# Editing a nanobody against UPF0235 protein CH330_01790

The target is UPF0235 protein CH330_01790: MRLRITVQPGSKKEEIIKQADGTLHVRVKAPARENKANEAVIRIVARFLEIPKSSVHIKAGLHSRRKLLEISEKFP

The starting nanobody, numbered sequentially along its chain: QVQLQESGGGLVQPGGSLRLSCAASGFTISDYTMGWFRQAPGKEREFVAASVVAVGFTNYADSVKGRFTISTDNAKNTVYLQMNSLNSGDTAVYYCAAVKIGVGGIREPDRYDYWGQGTQVTVSS

Predicted complex (target, then binder):
């Protein structure tokens, strides 16, 4: 399945909030450096859904605060 | 005022099916993670299934995977649990629960803020 998210790096806390447009807003503590923020996004979403990190993939927006995630339904 | 009202429980033969409903009022289920839990006599409350409603993600306990299906009807603000291939180990009081979307630990009963009163499911020969 696919999830559309926005990301706020450098946040005071880690959280996920539903936005009015049906997308999720993911706040991460990691700085705005793309590799660190991306890794934090994967970890936070996987923890939220209680799935392995290997099941969470960034399909689009690697360099953008607007990202498309794909959640694999295959077992790790 | 938040309320969760379960219905659809009853007596069923082994191998049979039941569909539970959970009508929510006082909040919109698409803003929430909705869960089903159950408690058999003398046992702790255990996770059955959860739905992160806005994104359509579902998570099942291993003991019910392939037999139970959680679903939602946003227009009716209602969550369902379709239970197939029931056996005696499924006998329990089933509870509907809710917590705001974004709260992790969706399999943990302590993470849920709102609970229904429960509906009895009894599987007997």
């Amino acid at each position: 399945m696919r999830l559309r998210i926005t990301v706020q790096p450098g946040s005071k806390k880690e959280e996920i909030i539903k936005q009015a447009d049906g997308t999720l807003h993911v706040r991460v503590k990691a700085p705005a450096r793309e590799n660190k923020a991306n890794e934090a996004v994967i970890r936070i979403v996987a923890r939220f859904l209680e799935i392995p990190k290997s099941s969470v993939h960034i399909k689009a927006g690697l360099h953008s605060r607007r990202k498309l995630l794909e959640i694999s339904e295959k077992f790790p | 005022q938040v309320q969760l009202q379960e219905s659809g429980g009853g007596l069923v033969q082994p191998g049979g099916s039941l569909r539970l409903s959970c009508a929510a009022s006082g909040f919109t289920i698409s803003d929430y993670t909705m869960g089903w839990f159950r408690q058999a006599p003398g046992k702790e409350r255990e996770f059955v299934a959860a739905s992160v409603v806005a994104v359509g993600f579902t998570n099942y306990a291993d003991s019910v995977k392939g037999r139970f299906t959680i679903s939602t009807d946003n227009a009716k603000n209602t969550v369902y649990l379709q239970m197939n291939s029931l056996n005696s180990g499924d006998t329990a009081v089933y509870y509907c629960a809710a917590v705001k979307i974004g709260v992790g630990g969706i399999r943990e009963p302590d993470r849920y803020d709102y609970w229904g009163q429960g509906t009895q499911v009894t599987v007997s020969s």

All structures and binding changes here come from a structure prediction model's assessment of each variant's interface, not from measurement.

## Step 1: V55I and I101V

The binder's Val55, in CDR2, packs against target Leu3 and Leu24, while its Ile101, in CDR3, rests on target Lys18. The variant is predicted to bind better and becomes the template, the design on which further edits are made.

Ile55 additionally reaches target Met1, and Val101 adds target Phe48. One extra carbon at 55 plausibly fills this hydrophobic patch more fully, though either edit could be responsible.

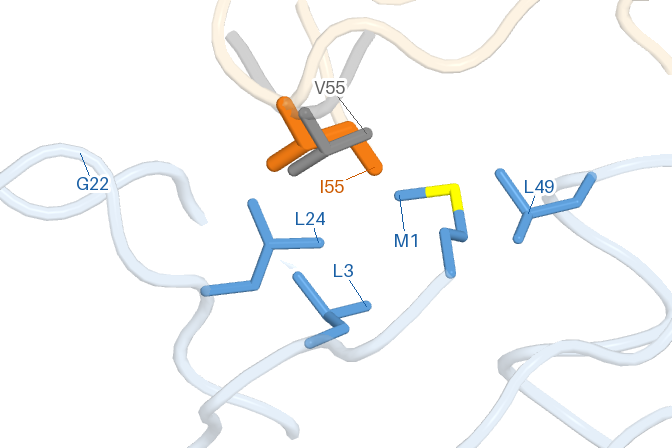
V55I beside target Met1, Leu3 and Leu24, with the old side chain gray, the new one orange and target residues blue. Only one of the repeated predictions is pictured each time, with dashes for its possible hydrogen bonds; the text follows the consensus of the predictions, so the two can differ.

## Step 2: D31L and V52K

Binder Asp31, in CDR1, forms a salt bridge with target Lys18, and Val52, in CDR2, sits against target Phe48. Predicted binding is far worse, so the template stays.

No reliable binding arrangement emerges. Leucine cannot form the salt bridge, and lysine brings charge to a nonpolar contact; either could be costly.

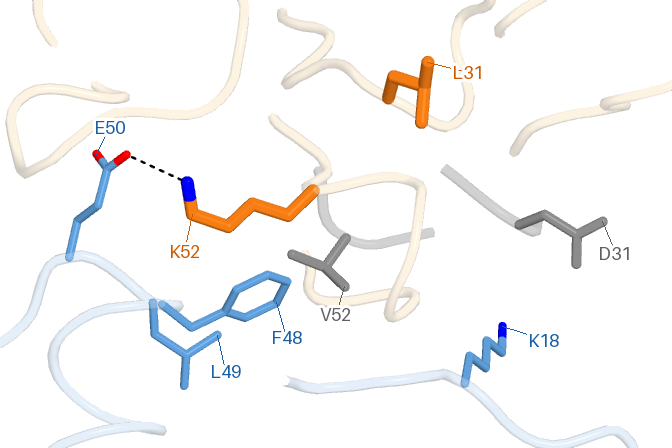
D31L and V52K with target Lys18 and Phe48.

## Step 3: I55Y and F57I

In CDR2, Ile55 covers target Met1, Leu3 and Leu24, and Phe57 meets target Met1 and Leu49. This pair is predicted to bind far worse.

The model cannot place the nanobody confidently. Tyrosine may be too bulky at 55, while isoleucine lacks the broad ring at 57.

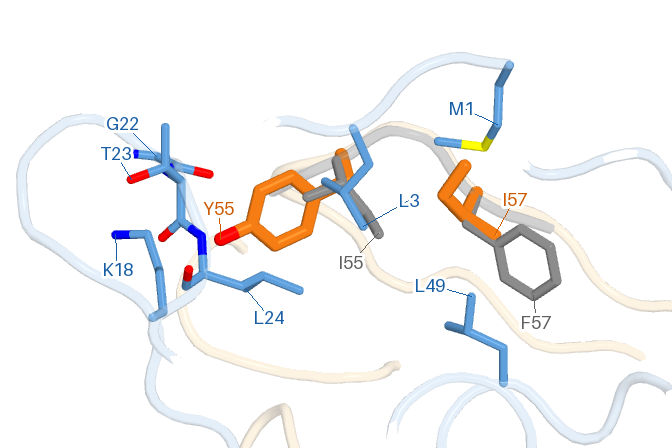
I55Y and F57I, overlaid on the template's pose, near target Met1, Leu3, Leu24 and Leu49.

## Step 4: G105W and I106R

In CDR3, Gly105 grazes target Arg47, Phe48 and Glu50. Ile106 packs against target Phe48, Leu49 and Glu50, with a backbone hydrogen bond to the last. Much worse binding is predicted.

The pose is uncertain. Tryptophan may crowd the loop, and arginine, despite the acidic neighbour, may be a poor substitute for hydrophobic packing.

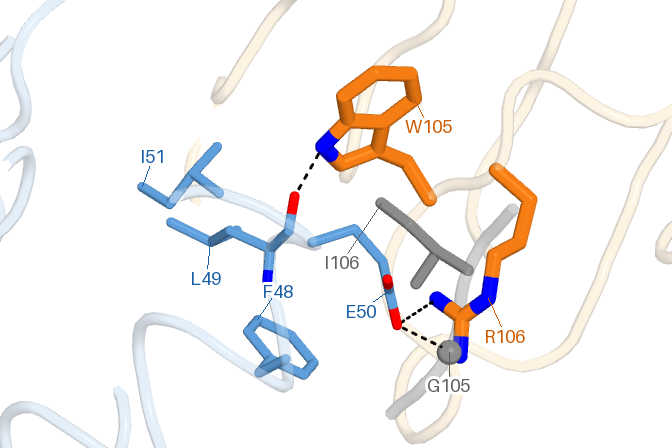
G105W and I106R by target Phe48, Leu49 and Glu50.

## Step 5: G105F and E108D

Binder Gly105 only skims the target, and Glu108, also in CDR3, lies near the like-charged target Glu50. The variant is predicted to bind worse and is dropped.

Phe105 leans on target Arg47 and Glu50, Asp108 hardly reaches Glu50, and binder Arg107 gains a backbone hydrogen bond to it. These seemingly helpful changes do not explain the loss.

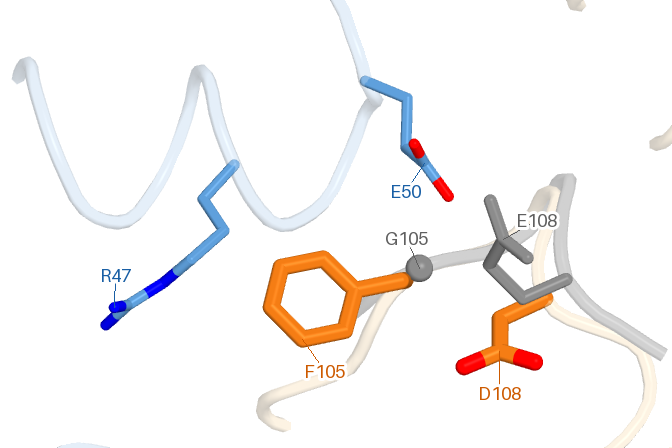
G105F and E108D with target Arg47 and Glu50.

## Step 6: V103M and G105K

Val103, in CDR3, brushes target Phe48, as does Gly105. With these edits, the nanobody is predicted to bind worse.

Met103 finds no lasting contact, while Lys105 lies against target Glu50 without a salt bridge. Perhaps the loop needs glycine's flexibility more than an added contact.

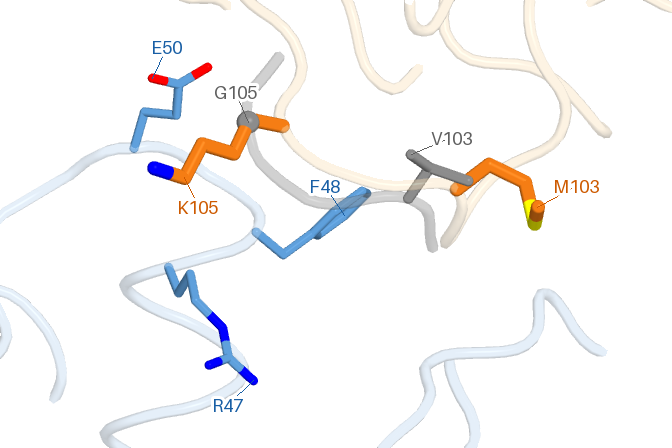
V103M and G105K near target Arg47, Phe48 and Glu50.

## Step 7: E108D and P109E

Binder Glu108 sits near target Glu50, and Pro109, in CDR3, has no consistent target contact. Predicted binding is better, and both edits enter the template.

Asp108 only grazes Glu50, and Glu109 makes no lasting contact. Binder Ile106 loses its packing on Glu50 but gains a backbone-to-backbone hydrogen bond with target Phe48, while Arg107 gains a backbone bond to Glu50. Less repulsion or a freer loop may help. E108D also appeared in the unsuccessful step 5, so it is no guarantee of improvement.

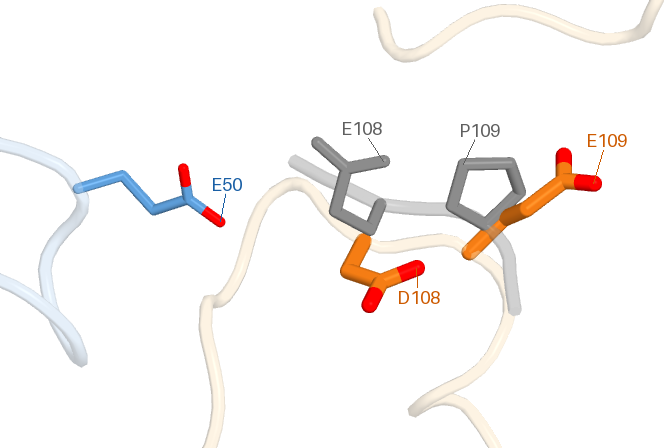
E108D and P109E with target Glu50.

## Step 8: T33H and F57Y

Thr33, in CDR1, lightly touches target Phe48, and binder Phe57 lies on target Met1 and Leu49. The result is far worse predicted binding.

No dependable pose is found. Tyrosine's hydroxyl may suit these nonpolar neighbours poorly, or histidine may crowd Phe48.

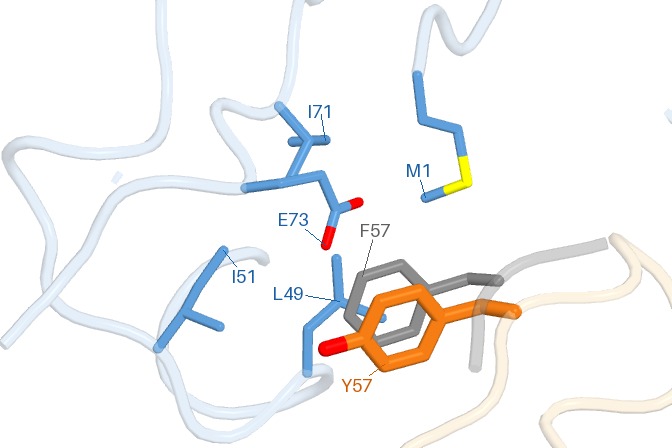
F57Y among target Met1, Leu49 and Ile51.

## Step 9: T33D and I55H

Binder Thr33 borders target Phe48, while Ile55 occupies the patch of target Met1, Leu3 and Leu24. The pair is predicted to bind much worse.

The placement is unreliable. Both edits bring more polar groups to hydrophobic surfaces, where shedding water probably goes unrewarded.

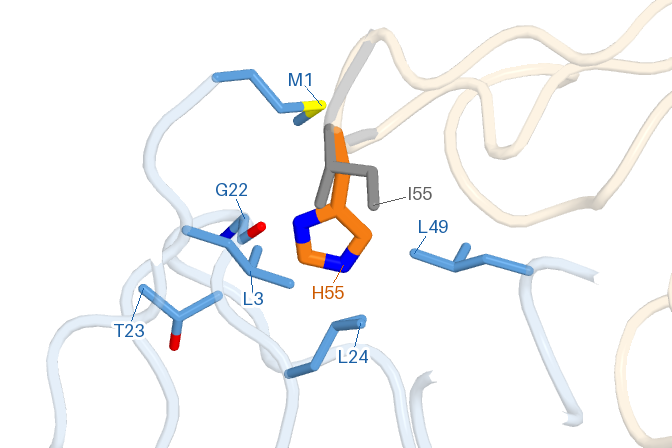
I55H, overlaid on the template's pose, beside target Met1, Leu3 and Leu24.

## Step 10: N59H and I106E

Asn59, in CDR2, hydrogen-bonds to the backbone of target Leu49 and Glu50. Binder Ile106 packs against target Phe48 and Leu49 and bonds to Phe48's backbone. Predicted binding becomes far worse.

The model settles on no convincing complex. Histidine may miss asparagine's bonding geometry, and glutamate could be repelled by Glu50.

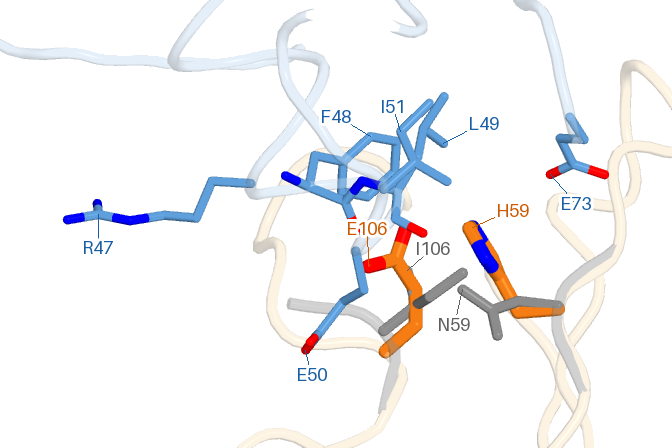
N59H and I106E, overlaid on the template's pose, near target Phe48, Leu49 and Glu50.

## Step 11: T58R and I106V

Thr58, in CDR2, makes no persistent target contact, whereas Ile106 holds target Phe48 and Leu49. This variant is predicted to bind better and takes over as the template.

Arg58 likewise makes no persistent contact. Val106 keeps isoleucine's interactions and adds packing and a backbone hydrogen bond with target Glu50. Binder Val101 regains target Phe48, although Val103 leaves target Glu14 and Glu15, and Asp108 again approaches Glu50. The smaller valine may seat the loop more closely, but Arg58 could contribute indirectly.

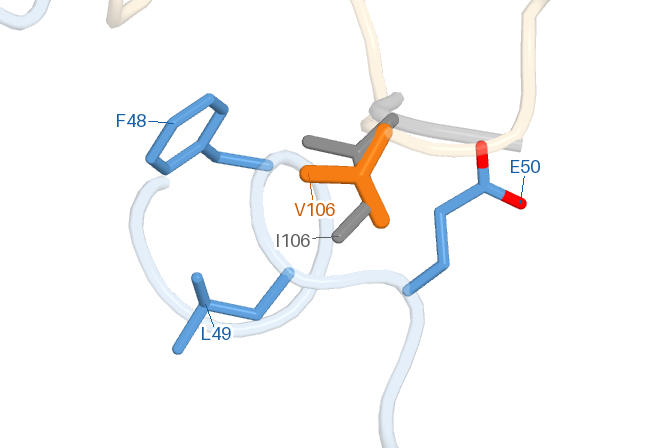
I106V against target Phe48, Leu49 and Glu50.

## Step 12: I55L and G105F

Binder Ile55 contacts target Met1, Leu3 and Leu24; Gly105 skirts target Arg47, Phe48 and Glu50. Far worse binding is predicted, leaving the template unchanged.

There is no trustworthy pose. Leucine branches differently from isoleucine and may fit less well, but G105F, also present in step 5, is another suspect.

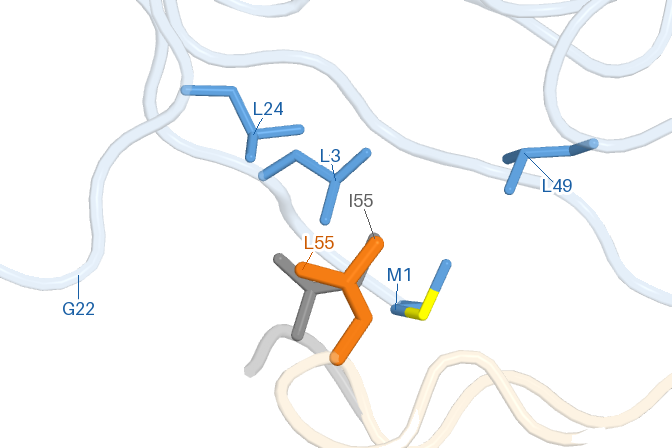
I55L beside target Met1, Leu3 and Leu24.

## Step 13: F57L and V106F

Binder Phe57 now spans target Met1, Leu49 and Ile51, and Val106 nestles against target Phe48, Leu49 and Glu50. The edited nanobody is predicted to bind far worse.

Its position is uncertain. Both sites remain hydrophobic, suggesting that shape matters: leucine may underfill one, or phenylalanine overfill the other.

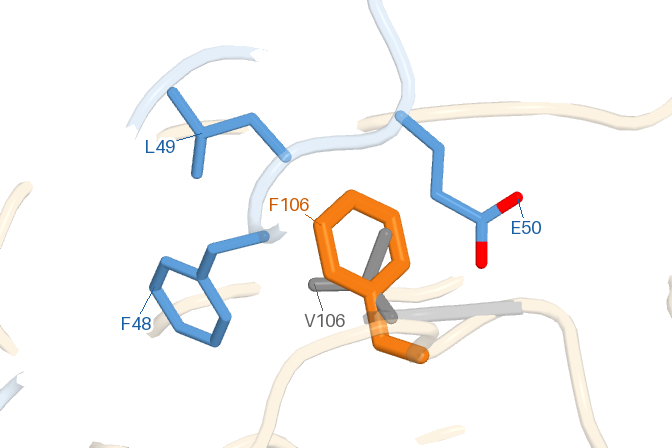
V106F, overlaid on the template's pose, with target Phe48, Leu49 and Glu50.

## Step 14: G102V and G105Y

In CDR3, Gly102 grazes target Ile16 and Phe48, and Gly105 grazes target Arg47, Phe48 and Glu50. Replacing both makes predicted binding much worse.

No clear pose results. Glycine permits backbone angles that other residues resist, and this loop may rely on them.

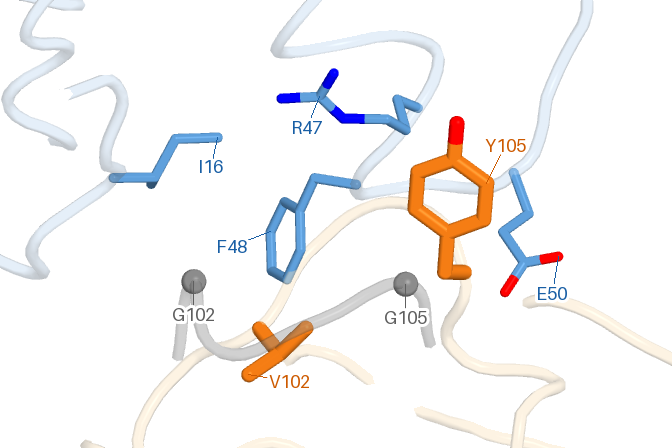
G102V and G105Y, overlaid on the template's pose, near target Ile16, Arg47, Phe48 and Glu50.

## Step 15: G105R and V106M

Binder Gly105 lightly contacts the target, while Val106 packs against target residues 48 to 50 and makes backbone hydrogen bonds with Phe48 and Glu50. The prediction is for far worse binding.

Arg105 rests on Glu50. Met106 keeps its Leu49 packing and Glu50 bond but loses Phe48 altogether. Binder Phe57 loses target Ile51 and Asn59 its bond to Glu50, while Val103 picks up target Glu15 and Ile16. The longer side chains seem to unseat the loop.

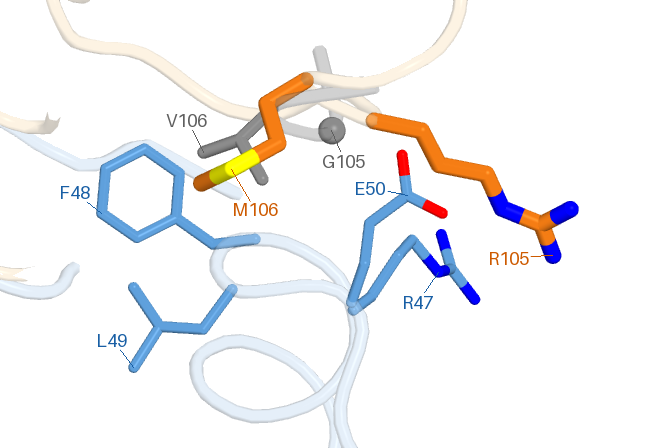
G105R and V106M with target Arg47, Phe48, Leu49 and Glu50.

## Step 16: G102A and G105R

Binder Gly102 and Gly105 both brush target Phe48. This combination is predicted to bind far worse.

The model offers no confident arrangement. Even a methyl group may be unwelcome at 102, though G105R alone could account for the loss.

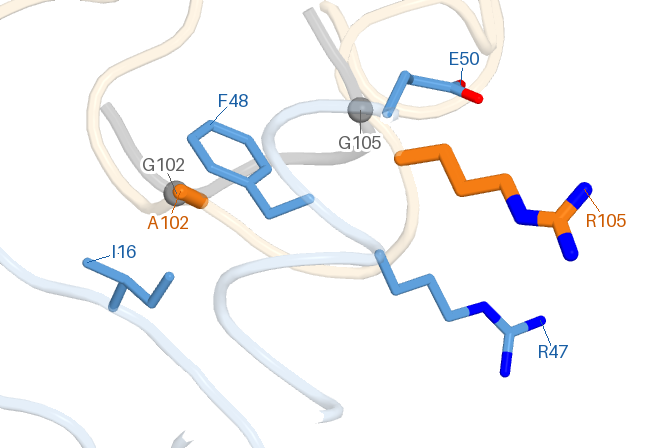
G102A and G105R near target Ile16, Arg47, Phe48 and Glu50.

## Step 17: S30L and G104M

Ser30, in CDR1, just reaches target Lys18, and Gly104, in CDR3, just reaches target Phe48. Predicted binding is much worse, and the template stands.

Leu30 still only grazes Lys18, while Met104 packs against target Ile16, Ile44, Arg47 and Phe48. However, binder Val101 loses its Phe48 packing, Val106 its Phe48 hydrogen bond, and Asn59 its bond to target Glu50. The new packing apparently displaces more valuable contacts.

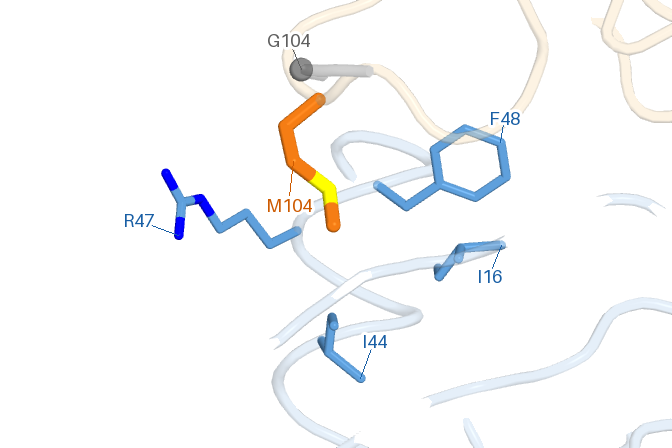
G104M among target Ile16, Ile44, Arg47 and Phe48.

## The final design

The best design comes from step 11. It carries V55I, T58R, I101V, I106V, E108D and P109E, has a confidently modelled interface, and is predicted to bind far better than the start.

Its sequence: QVQLQESGGGLVQPGGSLRLSCAASGFTISDYTMGWFRQAPGKEREFVAASVVAIGFRNYADSVKGRFTISTDNAKNTVYLQMNSLNSGDTAVYYCAAVKVGVGGVRDEDRYDYWGQGTQVTVSS

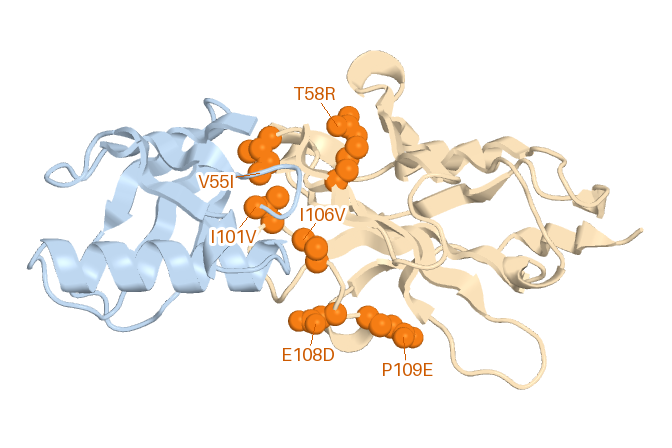
The final complex, with the target pale blue, the binder pale orange and changed side chains as orange spheres.

## What this target wants

Because edits came in pairs, individual preferences remain inferences. The predictions favor closely fitted hydrophobic side chains: binder Ile55 on target Met1, Leu3 and Leu24; Phe57 on target Met1, Leu49 and Ile51; and valines at 52, 101 and 106 around target Phe48. Binder Ala54 and Val101 also pack against target Lys18.

They favor keeping the polar anchors too: binder Asp31 paired with target Lys18, Asn59 bonded to the backbone of target Leu49 and Glu50, and backbone hydrogen bonds from Val106 to target Phe48 and Glu50 and from Arg107 to Glu50.

The predictions argue against adding charge or bulk at the hydrophobic contacts, and against replacing binder glycines 102, 104 and 105, even when a larger side chain would touch more of the target.